The binder covers a surface of SsrA-binding protein where strands carrying leucine and phenylalanine meet loops and short helical stretches, with lysines and arginines scattered around them. In bacteria, this protein helps rescue stalled ribosomes. The binder is a helical miniprotein of 79 residues. All structures and binding effects described here are inferred by computation, not observed.

Target sequence: MPTLAKNSYALHRYTIVETFEAGISLLGPEVKAAKLGQVQLKSSYVSFRDDEVWLINAHIGVYKPAGHKFASRYTPTRPRKLLLKTREMNHLRGRMTEGNLTIIPLKMYTKGAFVKLEIALARSKKQYDKREILKKRTMQREIQQALKNRIAGRP

Starting binder: PDYDRIGRYVQEVSDEVGDDPRTIRLSARVQQAAFLLPDDGDLDAVVEAFRALVDYDPETFADLFPRLLRLVDEVRAEQ

Co-folded model of the target and the binder:
Amino acid sequence: MPTLAKNSYALHRYTIVETFEAGISLLGPEVKAAKLGQVQLKSSYVSFRDDEVWLINAHIGVYKPAGHKFASRYTPTRPRKLLLKTREMNHLRGRMTEGNLTIIPLKMYTKGAFVKLEIALARSKKQYDKREILKKRTMQREIQQALKNRIAGRP
Amino acid sequence: PDYDRIGRYVQEVSDEVGDDPRTIRLSARVQQAAFLLPDDGDLDAVVEAFRALVDYDPETFADLFPRLLRLVDEVRAEQ
């Protein structure tokens, strides 16, 4: 199962309650860009509104071979509709009325005919502790990531 | 039934979707209907959604509809 992107920082902010596998409606050039590793899920979230589920603020880079016309009109962070089973949509509708829940993307991958997105119902960690924990972890991870990226030469 | 054939074709059709917001939304409805097929078997929902896409932009999508209909007929025979 080829993984296209992960949102590893989500677990620092949220406690996972339940996970679902959704499809995601992508443009043809976006599928190609995603397979080239041009997806960033950091800081993205999922909006549930009017019985529609949307991936918000996920970045998929421009697929250069799609041409200048596509590239000049393309917004890498455009909203993308998620595809859910009826049972999962009904379940999600019920759970969202409970409050204190948000929906976050965890992982994007290919499976069968569709690009899939693992999404999670999650609760924010406590506000007082969350800021301090994230500050400490973010500082340490940023230092280690900068060192690894420079040594590994990864893009 | 082999619903994945329809899903793969619907994904091929999405390659013809440009940057027009209404076309994108209509294509997403086709994808949604195809995504549900393993659960509900509702082949008519796929055809209806695709017809709406064709009605909106026949220049791009009308020539793609006959293959969808053939795939639907084949899968319907498997039900």

Each mutant is built from, and compared with, the best design so far. Substitutions are always in the binder.

## Mutant 1

Problem: What does Arg8→Leu + Ser14→Trp + Ala34→Leu do across the first two helices?

Solution: It is predicted to impair binding. Position 8 shifts from target Ala113 to Phe114, Trp14 only grazes target Gly28, and Leu34 finds no lasting partner. Binder Asp19 loses its salt bridge to target Arg73, and binder Gln32 its hydrogen bond to the target Leu84 backbone. New contacts around target Gly28, Pro29 and Lys32 apparently do not compensate.

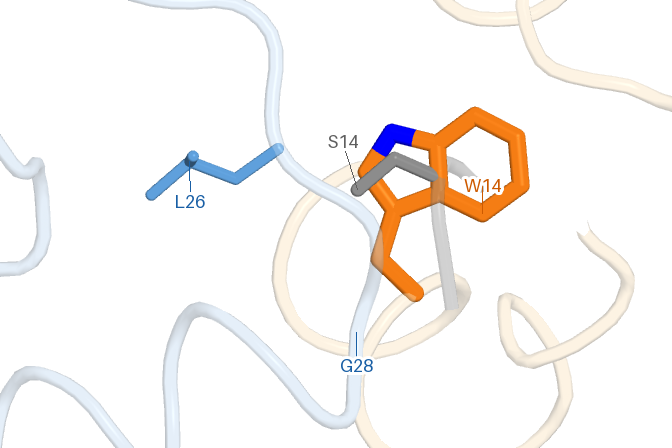
Ser14→Trp is shown with the old side chain in gray, the new in orange, and target Leu26 and Gly28 in blue. Dashes in these pictures mark polar contacts in a single prediction; the discussion ignores those that don't recur across predictions.

## Mutant 2

Problem: How does Ser14→Pro + Gln31→Asn, in the first and second helices, fare?

Solution: It is a far poorer predicted binder, with no reliable placement on the target. Gln31 normally hydrogen-bonds to target Ser25 and lies against Leu83. Asparagine may fall short and proline may disrupt the helix, but their effects cannot be separated.

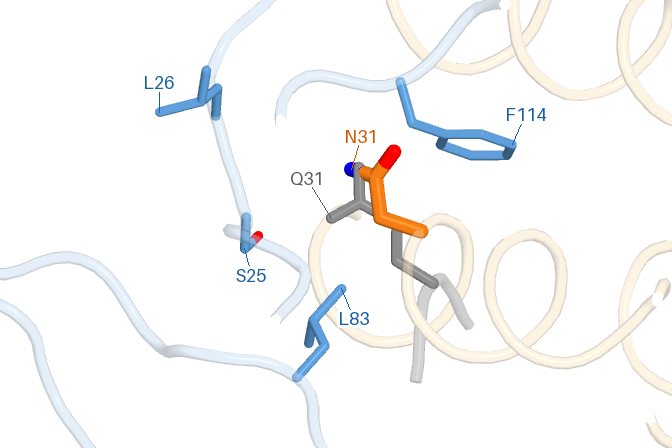
Gln31→Asn is shown with target Ser25, Leu26, Leu83 and Phe114.

## Mutant 3

Problem: What follows from Asp4→Glu, early in the first helix?

Solution: The predicted effect is negative. Aspartate only brushes target Gly112 and Ala113, whereas the longer glutamate hydrogen-bonds to the Ala113 backbone and meets Phe114. Binder Phe35 loses touch with target Ala22, but the contacts do not clearly explain the result.

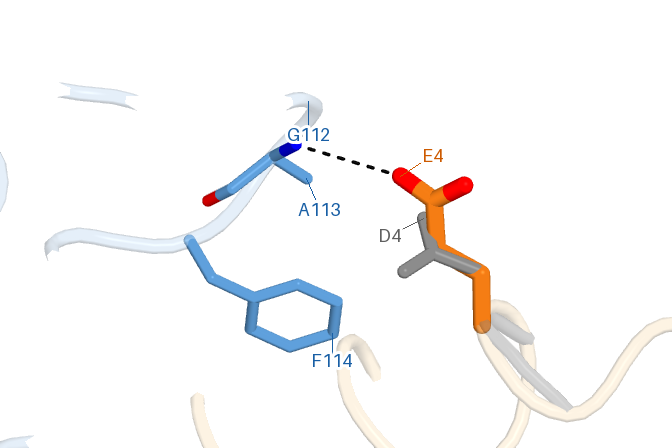
Asp4→Glu is shown near target Gly112, Ala113 and Phe114, with the old binder laid onto the new pose.

## Mutant 4

Problem: What happens with Phe35→Met + Asp39→Pro in the second helix?

Solution: The pair is computed to be highly unfavorable, leaving the bound arrangement uncertain. It removes a ring that covers the target's strands and an acid that rests against target Lys85. Proline may also distort the helix.

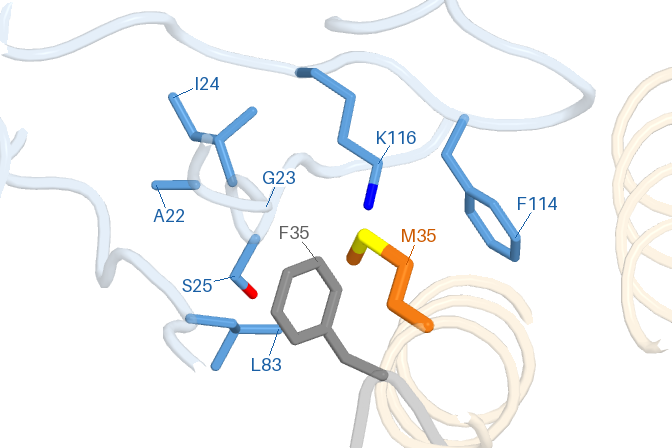
Phe35→Met is shown among target residues including Gly23, Leu83 and Phe114.

## Mutant 5

Problem: What does Phe35→Met do alone?

Solution: It is predicted to impair binding. Phenylalanine spans target Ala22, Gly23, Leu83, Leu84, Phe114 and Lys116, while methionine keeps only Gly23, Leu83 and Phe114. Binder Arg8 also leaves target Ala113. A broad ring probably fills this patch better than a narrow, flexible chain.

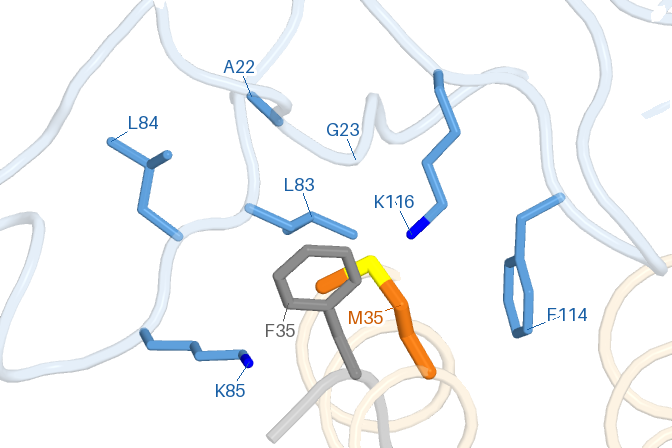
Phe35→Met is shown with target residues including Ala22, Leu83, Leu84 and Lys116.

## Mutant 6

Problem: How does Gly18→Glu, in the loop after the first helix, fare?

Solution: It is computed to be favorable and is carried forward. Glycine merely skims target Leu27, while glutamate forms a salt bridge with target Lys69, a plausible source of the gain. Binder Ser14 adds a backbone hydrogen bond with target Gly28, although the salt bridge to target Arg73 and the contact with target Ala22 disappear.

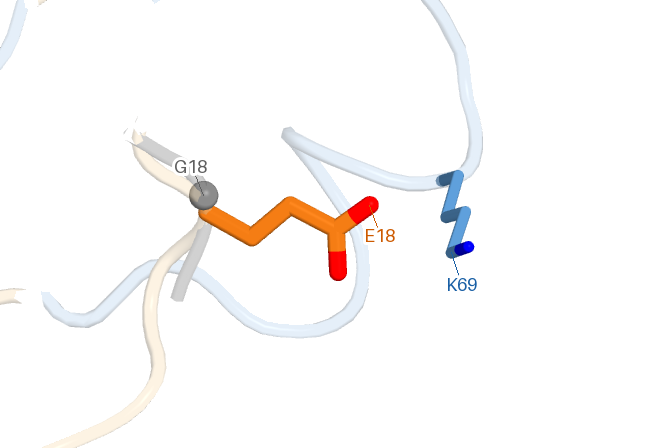
Gly18→Glu is shown with target Lys69.

## Mutant 7

Problem: What is the effect of Gln11→Arg in the first helix?

Solution: The predicted effect is strongly negative. Glutamine lies against target Phe114, but arginine meets Val31 instead, and the backbone bond to target Gly28 is lost. The longer, charged side chain may unseat this helix.

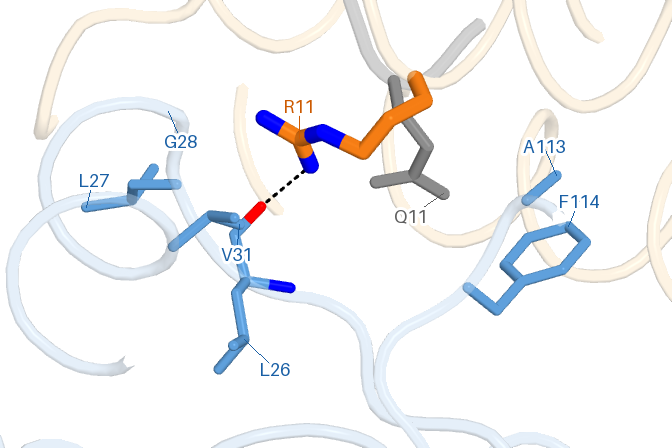
Gln11→Arg is shown with target residues including Gly28, Val31 and Phe114.

## Mutant 8

Problem: What comes of Gln11→Ala + Phe35→Leu + Leu36→Asn, spanning both interface helices?

Solution: This is a much poorer predicted binder, and no dependable complex emerges. Gln11 and Phe35 both ordinarily touch target Phe114, and Leu36 rests on target Lys85. Smaller or more polar replacements probably remove too much packing together.

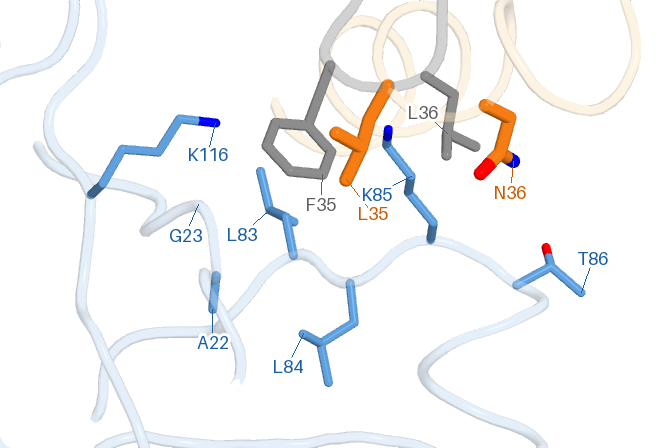
Phe35→Leu + Leu36→Asn is shown with target residues including Leu83, Leu84 and Lys85.

## Mutant 9

Problem: How does Ser14→Asp + Asp39→Gly, one in each of those helices, turn out?

Solution: It is predicted to impair binding severely, and the binder's position becomes unclear. Aspartate may be poorly tolerated where Ser14 approaches the target Gly28 backbone. Glycine removes Asp39's salt bridge with target Lys85 and may loosen the helix.

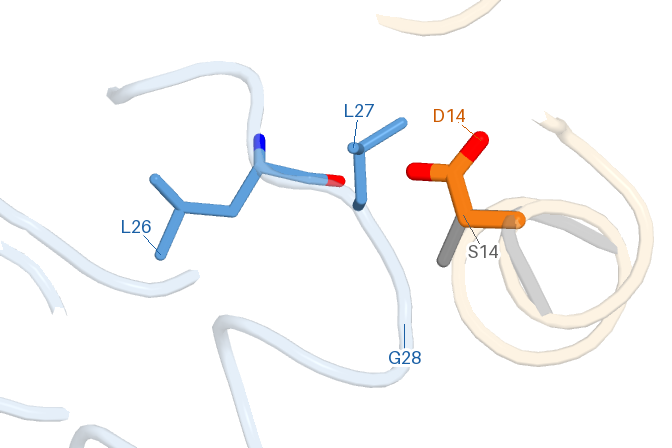
Ser14→Asp is shown near target Leu26, Leu27 and Gly28, with the mutant laid onto the earlier pose.

## Mutant 10

Problem: What does Asp19→Phe + Ala28→Ser + Leu36→Val do in the loop and second helix?

Solution: It is predicted to improve binding, and all three are kept. Where Asp19 makes only glancing contact, Phe19 nestles against target Leu27, Arg73, Tyr74 and Arg78, and its backbone hydrogen-bonds to Arg73. Ser28 trades contact with target Lys81 for a hydrogen bond to Ser25, Val36 stays on target Lys85, and Phe35 regains target Ala22. The new ring plausibly helps, but its contribution is not isolated.

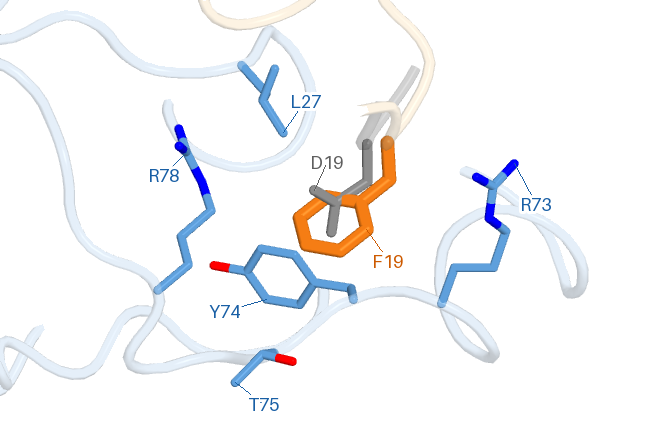
Asp19→Phe is shown with target Leu27, Arg73, Tyr74, Thr75 and Arg78.

## Mutant 11

Problem: What about Phe19→Tyr + Ile24→Phe, in the same loop and helix?

Solution: The pair is computed to be very unfavorable. Both side chains keep their partners, including target Leu27, but the hydrogen bonds to target Arg73 and Gly28 vanish, and binder Val17 leaves Leu27. The added bulk may crowd that leucine.

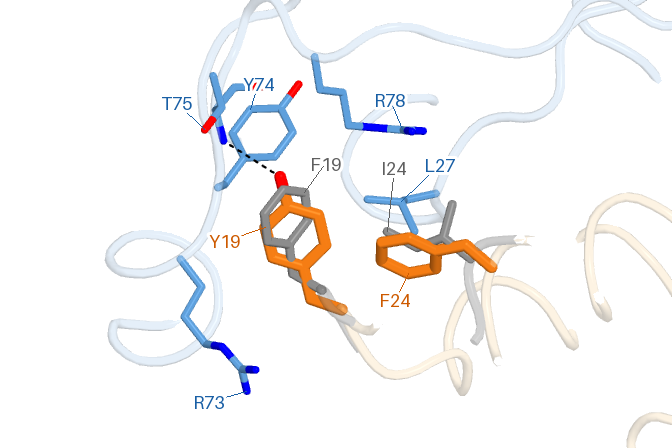
Phe19→Tyr + Ile24→Phe is shown with target residues including Leu27, Arg73 and Tyr74.

## Mutant 12

Problem: What does Gln31→Val do in the second helix?

Solution: The predicted effect is sharply negative, with no trustworthy binding geometry. Valine's short, branched side chain cannot hydrogen-bond to target Ser25 and may miss Leu83. Glutamine's reach and polar tip probably both matter.

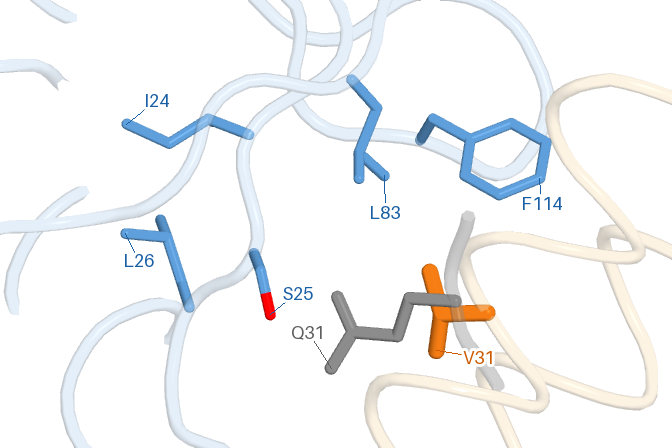
Gln31→Val is shown with target residues including Ser25 and Leu83.

## Mutant 13

Problem: How does Gln11→Ser + Asp15→Ala fare in the first helix?

Solution: It is a poorer predicted binder. Position 11 gives up target Phe114, and position 15 loses faint contacts with target Pro29 and Lys32. Binder Ser11 and Asp4 gain hydrogen bonds to the target Ala113 backbone, which seem insufficient to offset those losses.

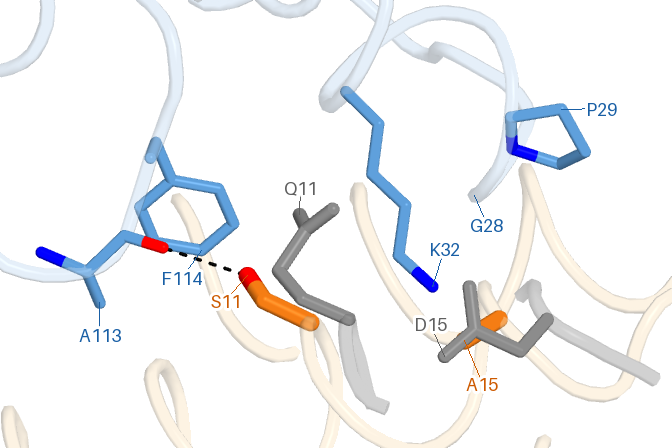
Gln11→Ser + Asp15→Ala is shown with target Gly28, Pro29, Lys32, Ala113 and Phe114.

## Mutant 14

Problem: What results from Asp4→Glu + Ser28→Ala, in the first and second helices?

Solution: The predicted effect is positive, and both are kept. Glu4 reaches the target Ala113 backbone with a hydrogen bond, while Ala28 leaves target Ser25 and returns to Lys81. The backbone bond to target Gly28 is lost. Since Asp4→Glu alone is unfavorable in the starting design, the gain may reflect Ala28 or the changed background.

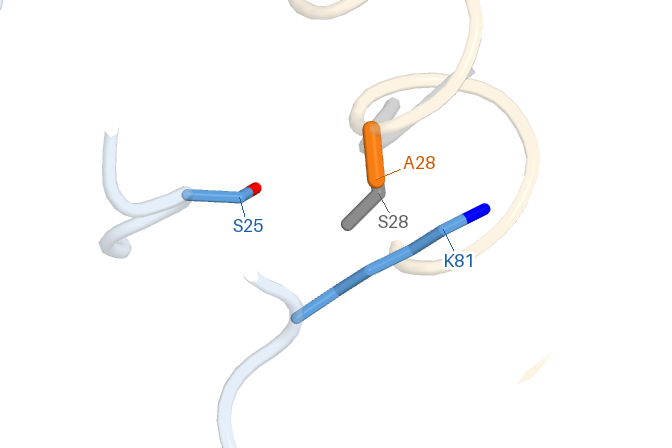
Ser28→Ala is shown with target Ser25 and Lys81.

## Mutant 15

Problem: What does Arg8→Tyr + Ala34→Trp do on those two helices?

Solution: It is predicted to impair binding greatly. Tyr8 keeps arginine's contact with target Ala113, and both new rings press on target Phe114. Binder Phe35 loses target Phe114 and Ala22, and binder Glu4 loses its hydrogen bond. Despite added polar links to target Gly28 and Lys32, the rings may displace more useful packing.

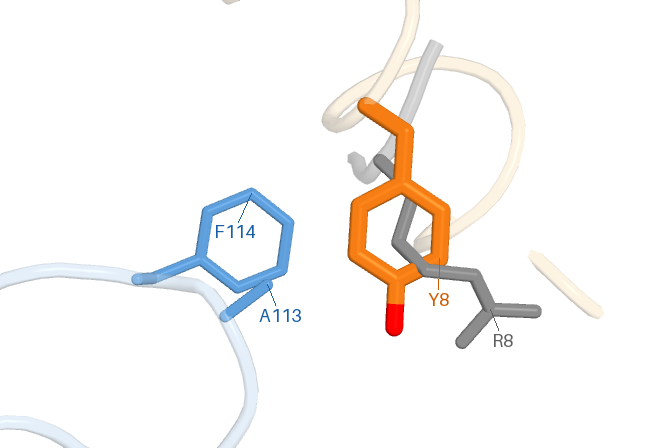
Arg8→Tyr is shown with target Ala113 and Phe114.

## Mutant 16

Problem: How does Gln31→Asn + Gln32→Tyr + Phe35→Leu fare along the second helix?

Solution: It is computed to be strongly unfavorable, with no convincing fit to the target. All three original residues touch target Leu83, and the glutamines hydrogen-bond to target Ser25 and the Leu84 backbone. Replacing them together probably dismantles this cluster.

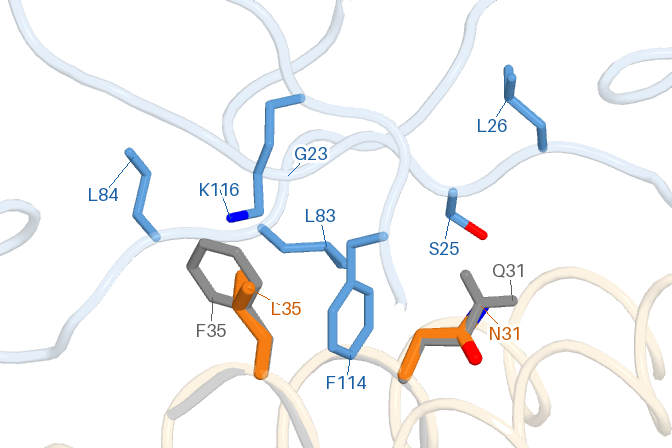
Gln31→Asn + Phe35→Leu is shown near target Ser25, Leu83 and Phe114, with the mutant laid onto the earlier pose.

## The resulting design

The best design overall is mutant 14, a far better predicted binder than the start, with a confidently modelled interface. It carries Asp4→Glu + Gly18→Glu + Asp19→Phe + Leu36→Val.

Final binder: PDYERIGRYVQEVSDEVEFDPRTIRLSARVQQAAFVLPDDGDLDAVVEAFRALVDYDPETFADLFPRLLRLVDEVRAEQ

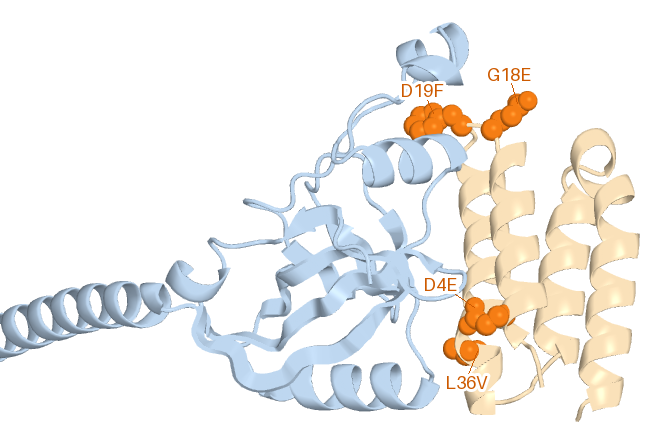
The final complex shows the target in pale blue, the binder in pale orange, and side chains that differ from the start as orange spheres.

The predictions favor a second helix with glutamines at 31 and 32, bonding to target Ser25 and the Leu84 backbone, and phenylalanine at 35 over target Leu83 and Phe114. Around them, binder Ala28 meets target Lys81, Val36 and Asp39 meet target Lys85, and Asp39 forms a salt bridge with target Arg87.

In the loop, they favor glutamate at 18, although its salt bridge does not persist in the final model. The best design also has Phe19 against target Arg73 and Tyr74, sharing target Leu27 with binder Val17 and Ile24. On the first helix, Gln11 is preferred against target Phe114, while Glu4 and Arg8 meet target Ala113, though the value of Glu4 is uncertain.

The predictions argue against shortening Gln31, removing the Phe35 ring or placing arginine at 11. Combined substitutions also caution against proline or glycine in the helices and extra bulk around target Leu27 or Phe114.